Nanobody substitutions against the Megasphaera VRR-NUC domain-containing protein

The target was the VRR-NUC domain-containing protein from Megasphaera.
Target sequence: MDILEKEVEKYLVQYAHKNNILTYKLVSPGNSGVPDRIFVNRDGTVRFVEVKAPGKKPRPLQQSVFAKLANHNQPVLIIDTKGDAQLFIDQFRGGDDAV
Starting nanobody, numbered sequentially along the chain: QVQLVESGGGVVQAGGSLRLSCAASGSTDNIDSYAWYRQAPGNVRRLVAAIRAEGDGPNYEDSVRGRFTISRDNAENTVSLQMNSLKPEDTAIYYCNVAQYRYWGTRIYSSWGQGTQVTVSS

Folding the sequences together gives this model.
Amino acid sequence: MDILEKEVEKYLVQYAHKNNILTYKLVSPGNSGVPDRIFVNRDGTVRFVEVKAPGKKPRPLQQSVFAKLANHNQPVLIIDTKGDAQLFIDQFRGGDDAV
Amino acid sequence: QVQLVESGGGVVQAGGSLRLSCAASGSTDNIDSYAWYRQAPGNVRRLVAAIRAEGDGPNYEDSVRGRFTISRDNAENTVSLQMNSLKPEDTAIYYCNVAQYRYWGTRIYSSWGQGTQVTVSS
Repeated sequence: MDILEKEVEKYLVQYAHKNNILTYKLVSPGNSGVPDRIFVNRDGTVRFVEVKAPGKKPRPLQQSVFAKLANHNQPVLIIDTKGDAQLFIDQFRGGDDAV
Repeated sequence: QVQLVESGGGVVQAGGSLRLSCAASGSTDNIDSYAWYRQAPGNVRRLVAAIRAEGDGPNYEDSVRGRFTISRDNAENTVSLQMNSLKPEDTAIYYCNVAQYRYWGTRIYSSWGQGTQVTVSS
């Protein structure tokens, strides 16, 4: 992970924690191309996220995995800026009365 | 490709009420969420309230919780903000935002309205 990607991921994770959103790195041993992270809000909604350096696109293997996830109604969100990370968390953080 | 039109702003005395509305048109399928943001003079744009198109309930910034109510109408692709017990510090330009997620491997696509002024006089 390059320095710019690490900075976007750090901001994303810190802002998620401030907003009571659970997040973990996603690892699938033996299966390349899975998204970087999962996010779970207080309503129990899950999103898969791939963090990239600004302007970078997913590699071909990642694109194949992301297409499979989308075909199971789990589209992967690409986040490559702090601004997009903020918009994502702002609108994903779930209802005030969630558990 | 989504066009947003806000309405309902204006000038009101402290303690009064206003209702903002935002209608989305164009490519409105796959809307994930609606939000209202506001920007006071000399400040950055900040979240006021958000609501998912399905599933999750609404959320609010702390200073407006209990006074503002966000609601949506999925059939009309509209989001509204009922603002009660208005205070001078609520004075700002209010912007509607719609977030859409396309198919696989997409970035968040968001659309912004042009903004509507809310002025609360003491």
All structures here are computed models, and whether each change helped or hurt binding was likewise predicted by computation, never confirmed by experiment.

The first candidate carried Ala35→Glu in CDR1 of the nanobody. In the template, the small Ala35 side chain rested against the target's Gln91. The candidate fell far behind in the prediction, so the substitution was dropped; only candidates that came out ahead were carried forward. The model gave no reliable placement for Glu35, so its contacts can't be read. A likely reason is that a larger, charged side chain did not suit a place held by a small nonpolar one.

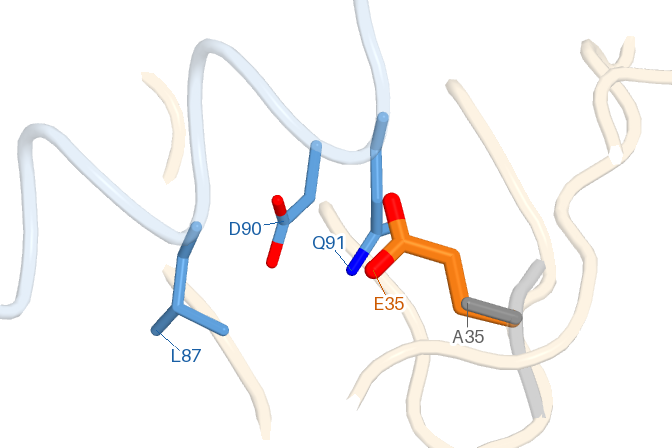
Ala35→Glu laid onto the earlier design's pose, with the old side chain in gray, the new one in orange and target residues Leu87, Asp90 and Gln91 in blue. These views use one predicted model apiece and draw its polar contacts as dashes; the text follows the consensus of the predictions, so the two can differ.

Asp56→Gly came next, in CDR2. Asp56 hydrogen-bonded to the target's Asn41 and Thr45, but also sat close to Asp43, which has the same negative charge. In silico the candidate was about level with the template, which was kept. Gly56 had only slight contact with Asp43. Perhaps the lost hydrogen bonds were offset by relief from the repulsion between the two acids.

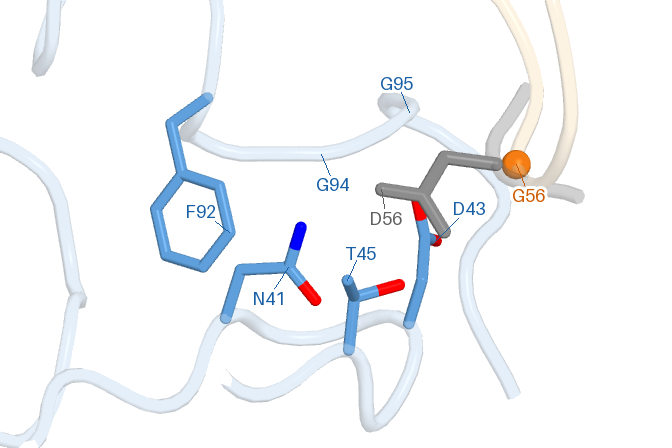
Asp56→Gly, shown with target residues Asn41, Asp43, Thr45, Phe92, Gly94 and Gly95.

Another candidate combined two CDR2 substitutions, Arg52→Leu and Gly57→Ser. Arg52 lay near the target's Arg47, an unfavorable meeting of positive charges, while Gly57 made a backbone-to-backbone hydrogen bond with Gly95. The pair outperformed the template in silico, and both substitutions were carried forward. Leu52 now touched Thr45 and Phe92, and Ser57 hydrogen-bonded to Asp43. Removing a like-charge clash and adding a polar partner for Asp43 may both have helped, but the two changes were made together and their shares are unknown.

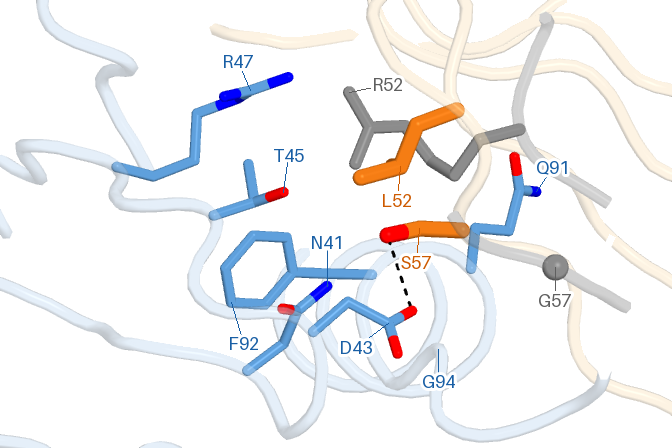
Arg52→Leu and Gly57→Ser, shown with target residues Asn41, Asp43, Thr45, Arg47, Gln91, Phe92 and Gly94.

On that new template, Ser57→Tyr in CDR2 was paired with Ile108→Leu in CDR3. Ser57 held its hydrogen bond to Asp43, and Ile108 paired backbone to backbone with the target's Ile78. This candidate came out behind in the prediction, and neither change was kept. Tyr57 lay against Asp43 and Ala98 without the hydrogen bond, and the neighboring Pro58 lost its backbone bond to Asp96. Leu108 kept its pairing with Ile78 and also met Phe88. The bulk of Tyr57 may have disturbed this edge, though the pair does not isolate it.

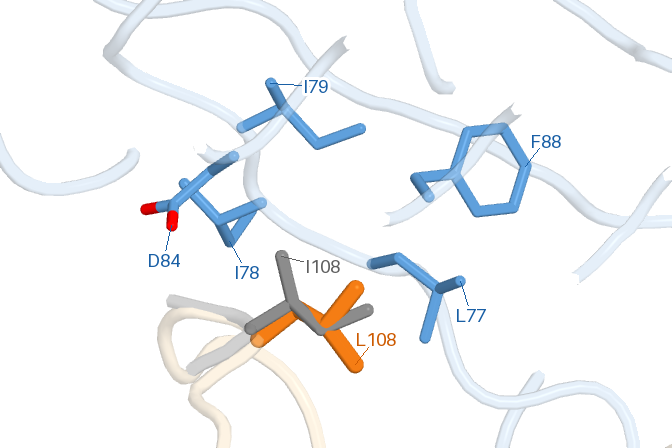
Ile108→Leu from this pair, shown with target residues Leu77, Ile78, Ile79, Asp84 and Phe88.

Ile108→Leu appeared again, this time with Thr106→Ser, also in CDR3. Thr106 had only light contact with Val76 and Ile78; Ile108 still had its backbone pairing with Ile78. The prediction showed no real difference, and the template stood. Ser106 stayed lightly in touch with Ile78, while Leu108 kept the backbone bond and reached Phe88. Both swaps were conservative in polarity, which probably explains the small effect.

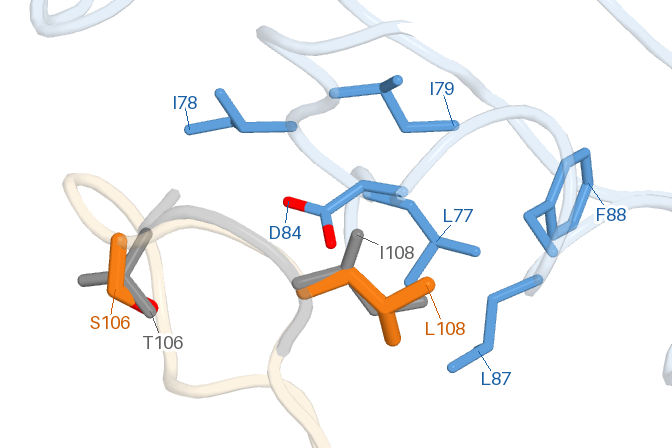
Ile108→Leu and Thr106→Ser, shown with target residues Leu77, Ile78, Ile79, Asp84, Leu87 and Phe88.

Leu52→Asp and Ser57→Tyr were then tried together in CDR2. Leu52 was touching Thr45 and Phe92, and Ser57 was hydrogen-bonded to Asp43. The double substitution underperformed badly in silico and was discarded. Asp52 made no lasting contact with the target, and Tyr57 touched Asp43 without hydrogen-bonding to it. A charged side chain is a poor substitute for leucine's nonpolar contact, which may account for part of the loss; how much belongs to Tyr57 cannot be told.

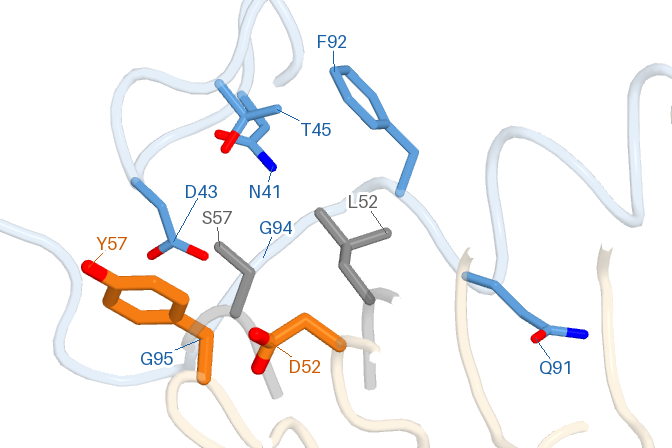
Leu52→Asp and Ser57→Tyr, shown with target residues Asn41, Asp43, Thr45, Gln91, Phe92, Gly94 and Gly95.

In CDR3, Asn97→Tyr replaced a residue that hydrogen-bonded to the target's Gln91. The candidate came out behind in the prediction, leaving the template in place. Tyr97 did lie against Leu87 and Gln91, but its hydrogen bond was gone, and the binder's Ser33 and Ala35 lost their own contacts with Gln91. The larger ring probably crowded its neighbors.

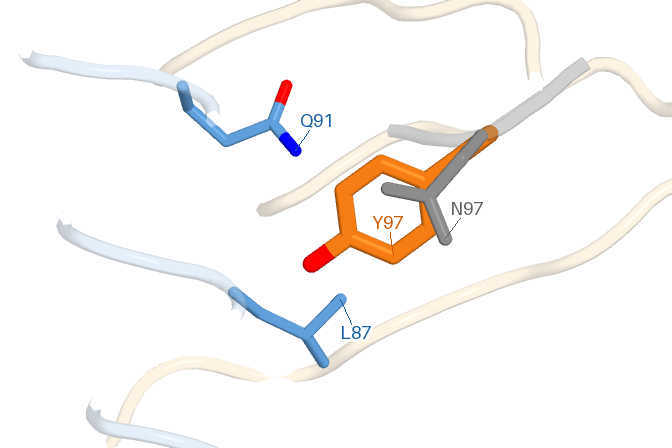
Asn97→Tyr, shown with target residues Leu87 and Gln91.

Asn59→Asp changed a well-connected CDR2 position. The Asn59 side chain hydrogen-bonded to Arg93 and to the backbone of Asp90, and it also touched Gly94. In silico the candidate fell far short of the template and was not kept. Asp59 could not be placed reliably, so its contacts remain unknown. An acid might be expected to suit Arg93, but bringing a negative charge near Asp90 may have cost more.

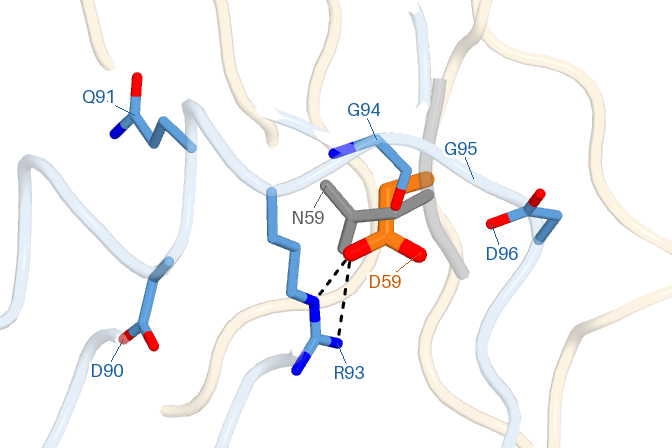
Asn59→Asp, shown with target residues Asp90, Gln91, Arg93, Gly94, Gly95 and Asp96.

One position earlier, Pro58→Thr was made. Pro58 had a backbone-to-backbone hydrogen bond with Asp96 and touched Ala98. This candidate came out ahead in the prediction, and Thr58 joined the template. Thr58 kept the backbone bond to Asp96, gained another with Gly95, and used its side chain to hydrogen-bond to the backbone of Asp96. Contact with Ala98 was lost. Threonine's polar side chain can form a hydrogen bond that proline's cannot, a plausible source of the gain.

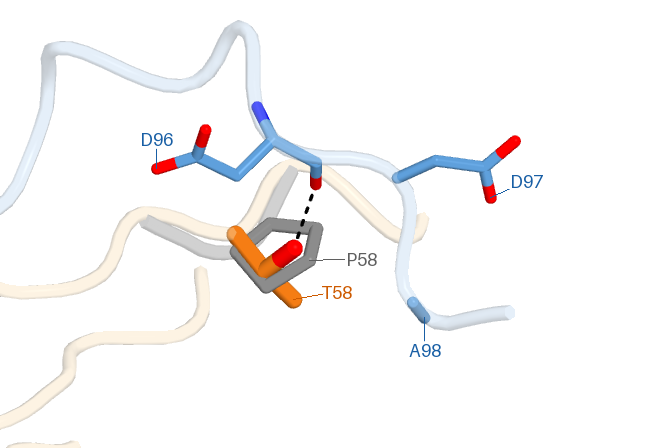
Pro58→Thr, shown with target residues Asp96, Asp97 and Ala98.

Ser57→Val then tested position 57 alone. By this stage Ser57 hydrogen-bonded to Asn41, Asp43 and Thr45. The candidate underperformed in silico, and serine stayed. Val57 still touched Asp43 but made none of those hydrogen bonds, as expected of a nonpolar side chain. A new salt bridge between the binder's Glu54 and the target's Arg47 apparently did not make up for them.

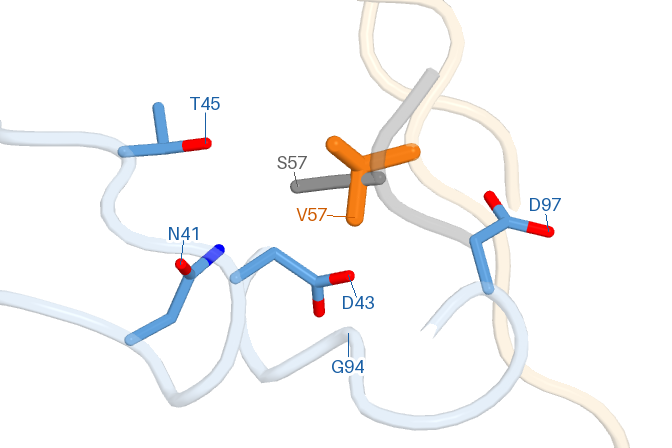
Ser57→Val, shown with target residues Asn41, Asp43, Thr45, Gly94 and Asp97.

Ala35→Val in CDR1 was combined with Ile108→Leu in CDR3. Ala35 rested on Gln91, and Ile108 was paired with the backbone of Ile78. The pair came out far behind in the prediction, and both were dropped. Val35 still touched Gln91, but Leu108 lost the backbone bond and kept only light contacts. Since Leu108 had made little difference alongside Ser106, the extra size at position 35 is the likelier culprit, though not a proven one.

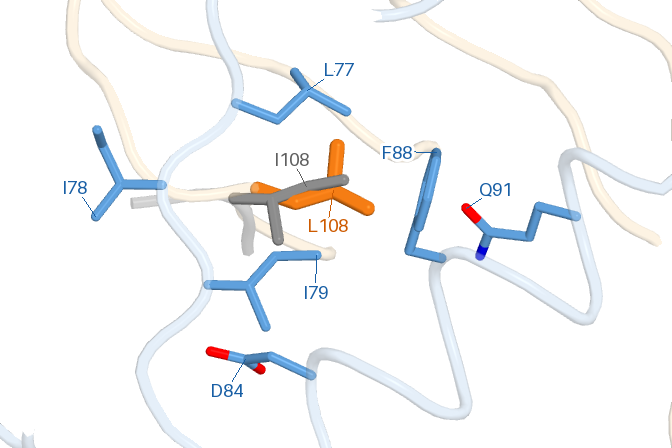
Ile108→Leu from this pair, shown with target residues Leu77, Ile78, Ile79, Asp84, Phe88 and Gln91.

Asp32→Glu, in CDR1, lengthened an acid that formed a salt bridge with the target's Arg47. The candidate ran even with the template in silico, so Asp32 remained. Glu32 preserved the salt bridge and also lay against Arg47 and Leu77. Keeping the same charge probably explains why so little changed.

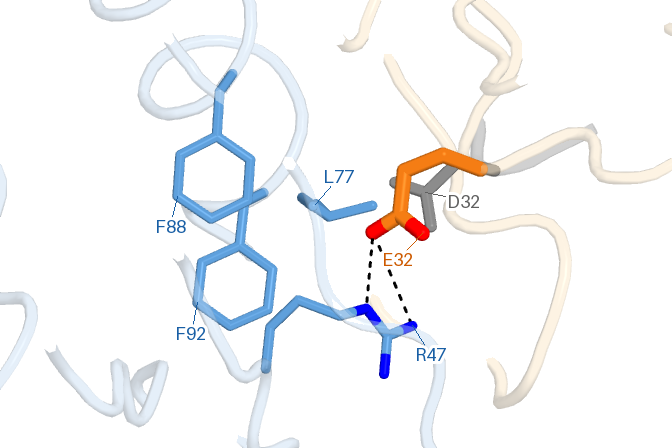
Asp32→Glu, shown with target residues Arg47, Leu77, Phe88 and Phe92.

Two CDR3 substitutions followed together, Ala99→Asn and Ile108→Arg. Ala99 only grazed Leu87 and Gln91, while Ile108 held its backbone bond to Ile78. The prediction put the candidate level with the template, and neither was adopted. Asn99 hydrogen-bonded to Gln91. Arg108 kept the backbone bond, formed a salt bridge with Asp84, and touched Leu77 and Phe88. The contacts alone don't explain why these additions brought no predicted gain.

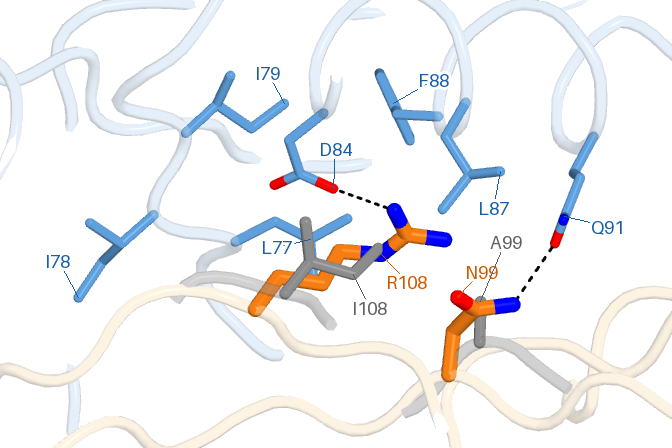
Ala99→Asn and Ile108→Arg, shown with target residues Leu77, Ile78, Ile79, Asp84, Leu87, Phe88 and Gln91.

Ala35→Gln put a long, uncharged side chain where Ala35 rested against Gln91. The candidate was far behind in the prediction, and alanine was retained. Gln35 both touched and hydrogen-bonded to Gln91, yet Asn59 lost its hydrogen bond to Arg93 and Ile108 its backbone bond to Ile78. Size again seems the likely problem, since charge was not involved.

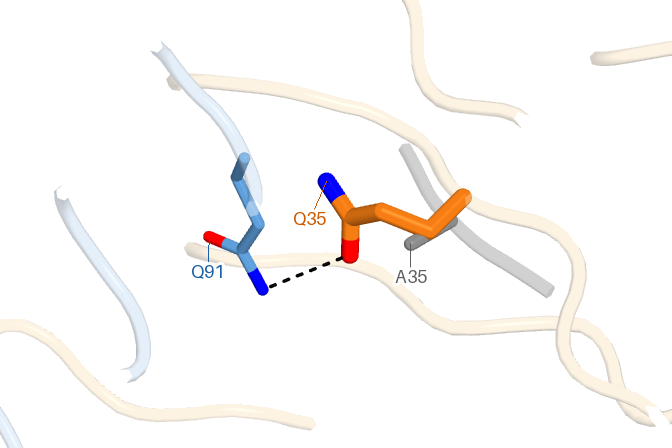
Ala35→Gln, shown with target residue Gln91.

Ala99→Leu returned to position 99 in CDR3, where alanine had only marginal contact with Leu87 and Gln91. It outperformed the template in silico, and Leu99 was carried forward. The new side chain lay against Leu87 and Phe88, and nearby Ile108 gained contacts with Leu77 and Ile79. A larger nonpolar side chain probably suits this greasy patch of the target.

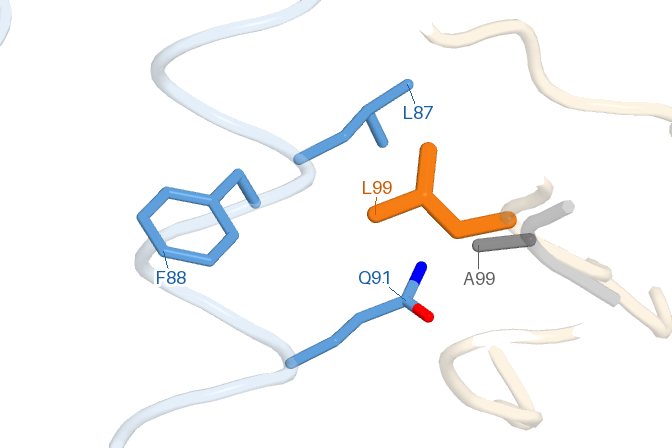
Ala99→Leu, shown with target residues Leu87, Phe88 and Gln91.

In CDR2, Ala50→Leu enlarged another small residue resting on Gln91. The candidate came out far behind in the prediction and was rejected. Leu50 still touched Gln91, but the whole binding pose shifted: Asp32 lost its salt bridge with Arg47, and Ser33 and Ala35 lost their contacts with Gln91. The added bulk probably forced the move.

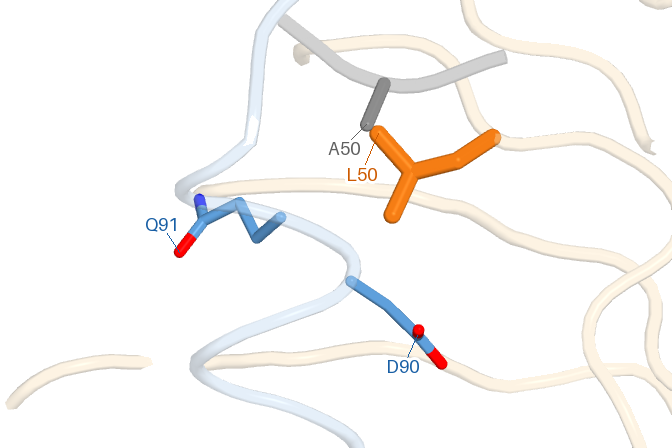
Ala50→Leu, shown with target residues Asp90 and Gln91.

Trp104→Pro removed a large aromatic side chain from CDR3, where it lay against the target's Ala67. The prediction barely distinguished the candidate from the template, which was left unchanged. Pro104 made no lasting contact with the target. The tryptophan's contact was probably contributing little, despite its size.

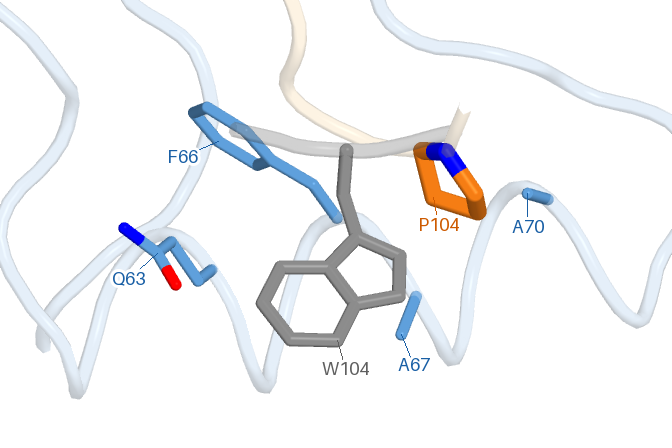
Trp104→Pro, shown with target residues Gln63, Phe66, Ala67 and Ala70.

Finally, Ile108→Leu was made alone. Ile108 touched Leu77, Ile79 and Asp84 and had its backbone bond to Ile78. In silico the two designs were about equal, and isoleucine stayed. Leu108 kept the backbone bond and the contact with Ile79, while Leu99 shifted from Phe88 toward Gln91. The two side chains are alike in size and polarity, which fits the result.

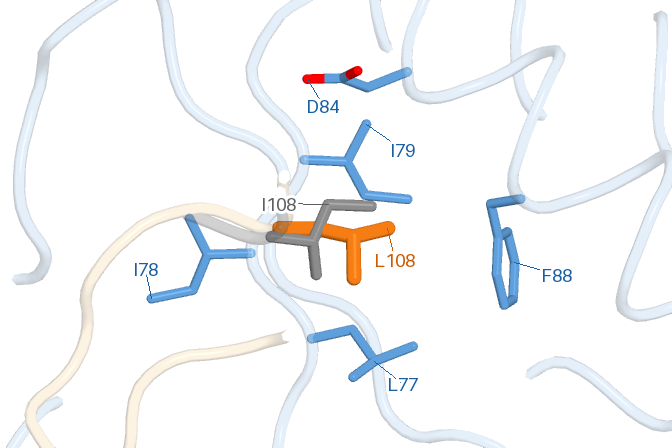
Ile108→Leu, shown with target residues Leu77, Ile78, Ile79, Asp84 and Phe88.

The best design overall was therefore the template carrying Arg52→Leu, Gly57→Ser, Pro58→Thr and Ala99→Leu, and it was predicted to bind far better than the starting nanobody.
Final nanobody: QVQLVESGGGVVQAGGSLRLSCAASGSTDNIDSYAWYRQAPGNVRRLVAAILAEGDSTNYEDSVRGRFTISRDNAENTVSLQMNSLKPEDTAIYYCNVLQYRYWGTRIYSSWGQGTQVTVSS

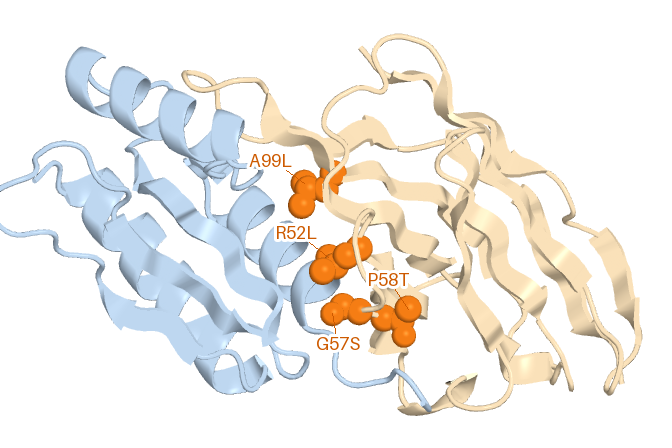
The whole final complex, with the target in pale blue, the binder in pale orange, and the side chains that differ from the start as orange spheres.

For this target, the predictions favor small residues at binder positions 35 and 50, which face Gln91. Every larger side chain tried there fell far behind, although valine at 35 was tested only alongside another change. Asn97 and Asn59 look best left alone: tyrosine at 97 lost a hydrogen bond to Gln91, and aspartate at 59 fared very poorly near Arg93 and Asp90.

Along CDR2, position 57 seems to want a small side chain that can hydrogen-bond near Asn41, Asp43 and Thr45. Valine was worse there by itself, and tyrosine appeared only in losing pairs. Threonine is favored over proline at 58, beside Gly95 and Asp96. Leucine at 52 is a reasonable choice near Thr45 and Phe92, but its benefit was never separated from that of Ser57.

In CDR3, position 99 favors a nonpolar side chain large enough to reach Leu87 and Phe88. Position 108 tolerates leucine, and perhaps arginine, which was tried only in a pair. Positions 32, 56 and 104 accepted the single changes tested with little predicted effect, so an acid at 32 may be kept for Arg47 without much concern for its length. The main things to avoid are bulk against Gln91, a negative charge at 59, and the loss of hydrogen bonding at 57. A new contact is not enough by itself: several candidates gained one and still came out behind.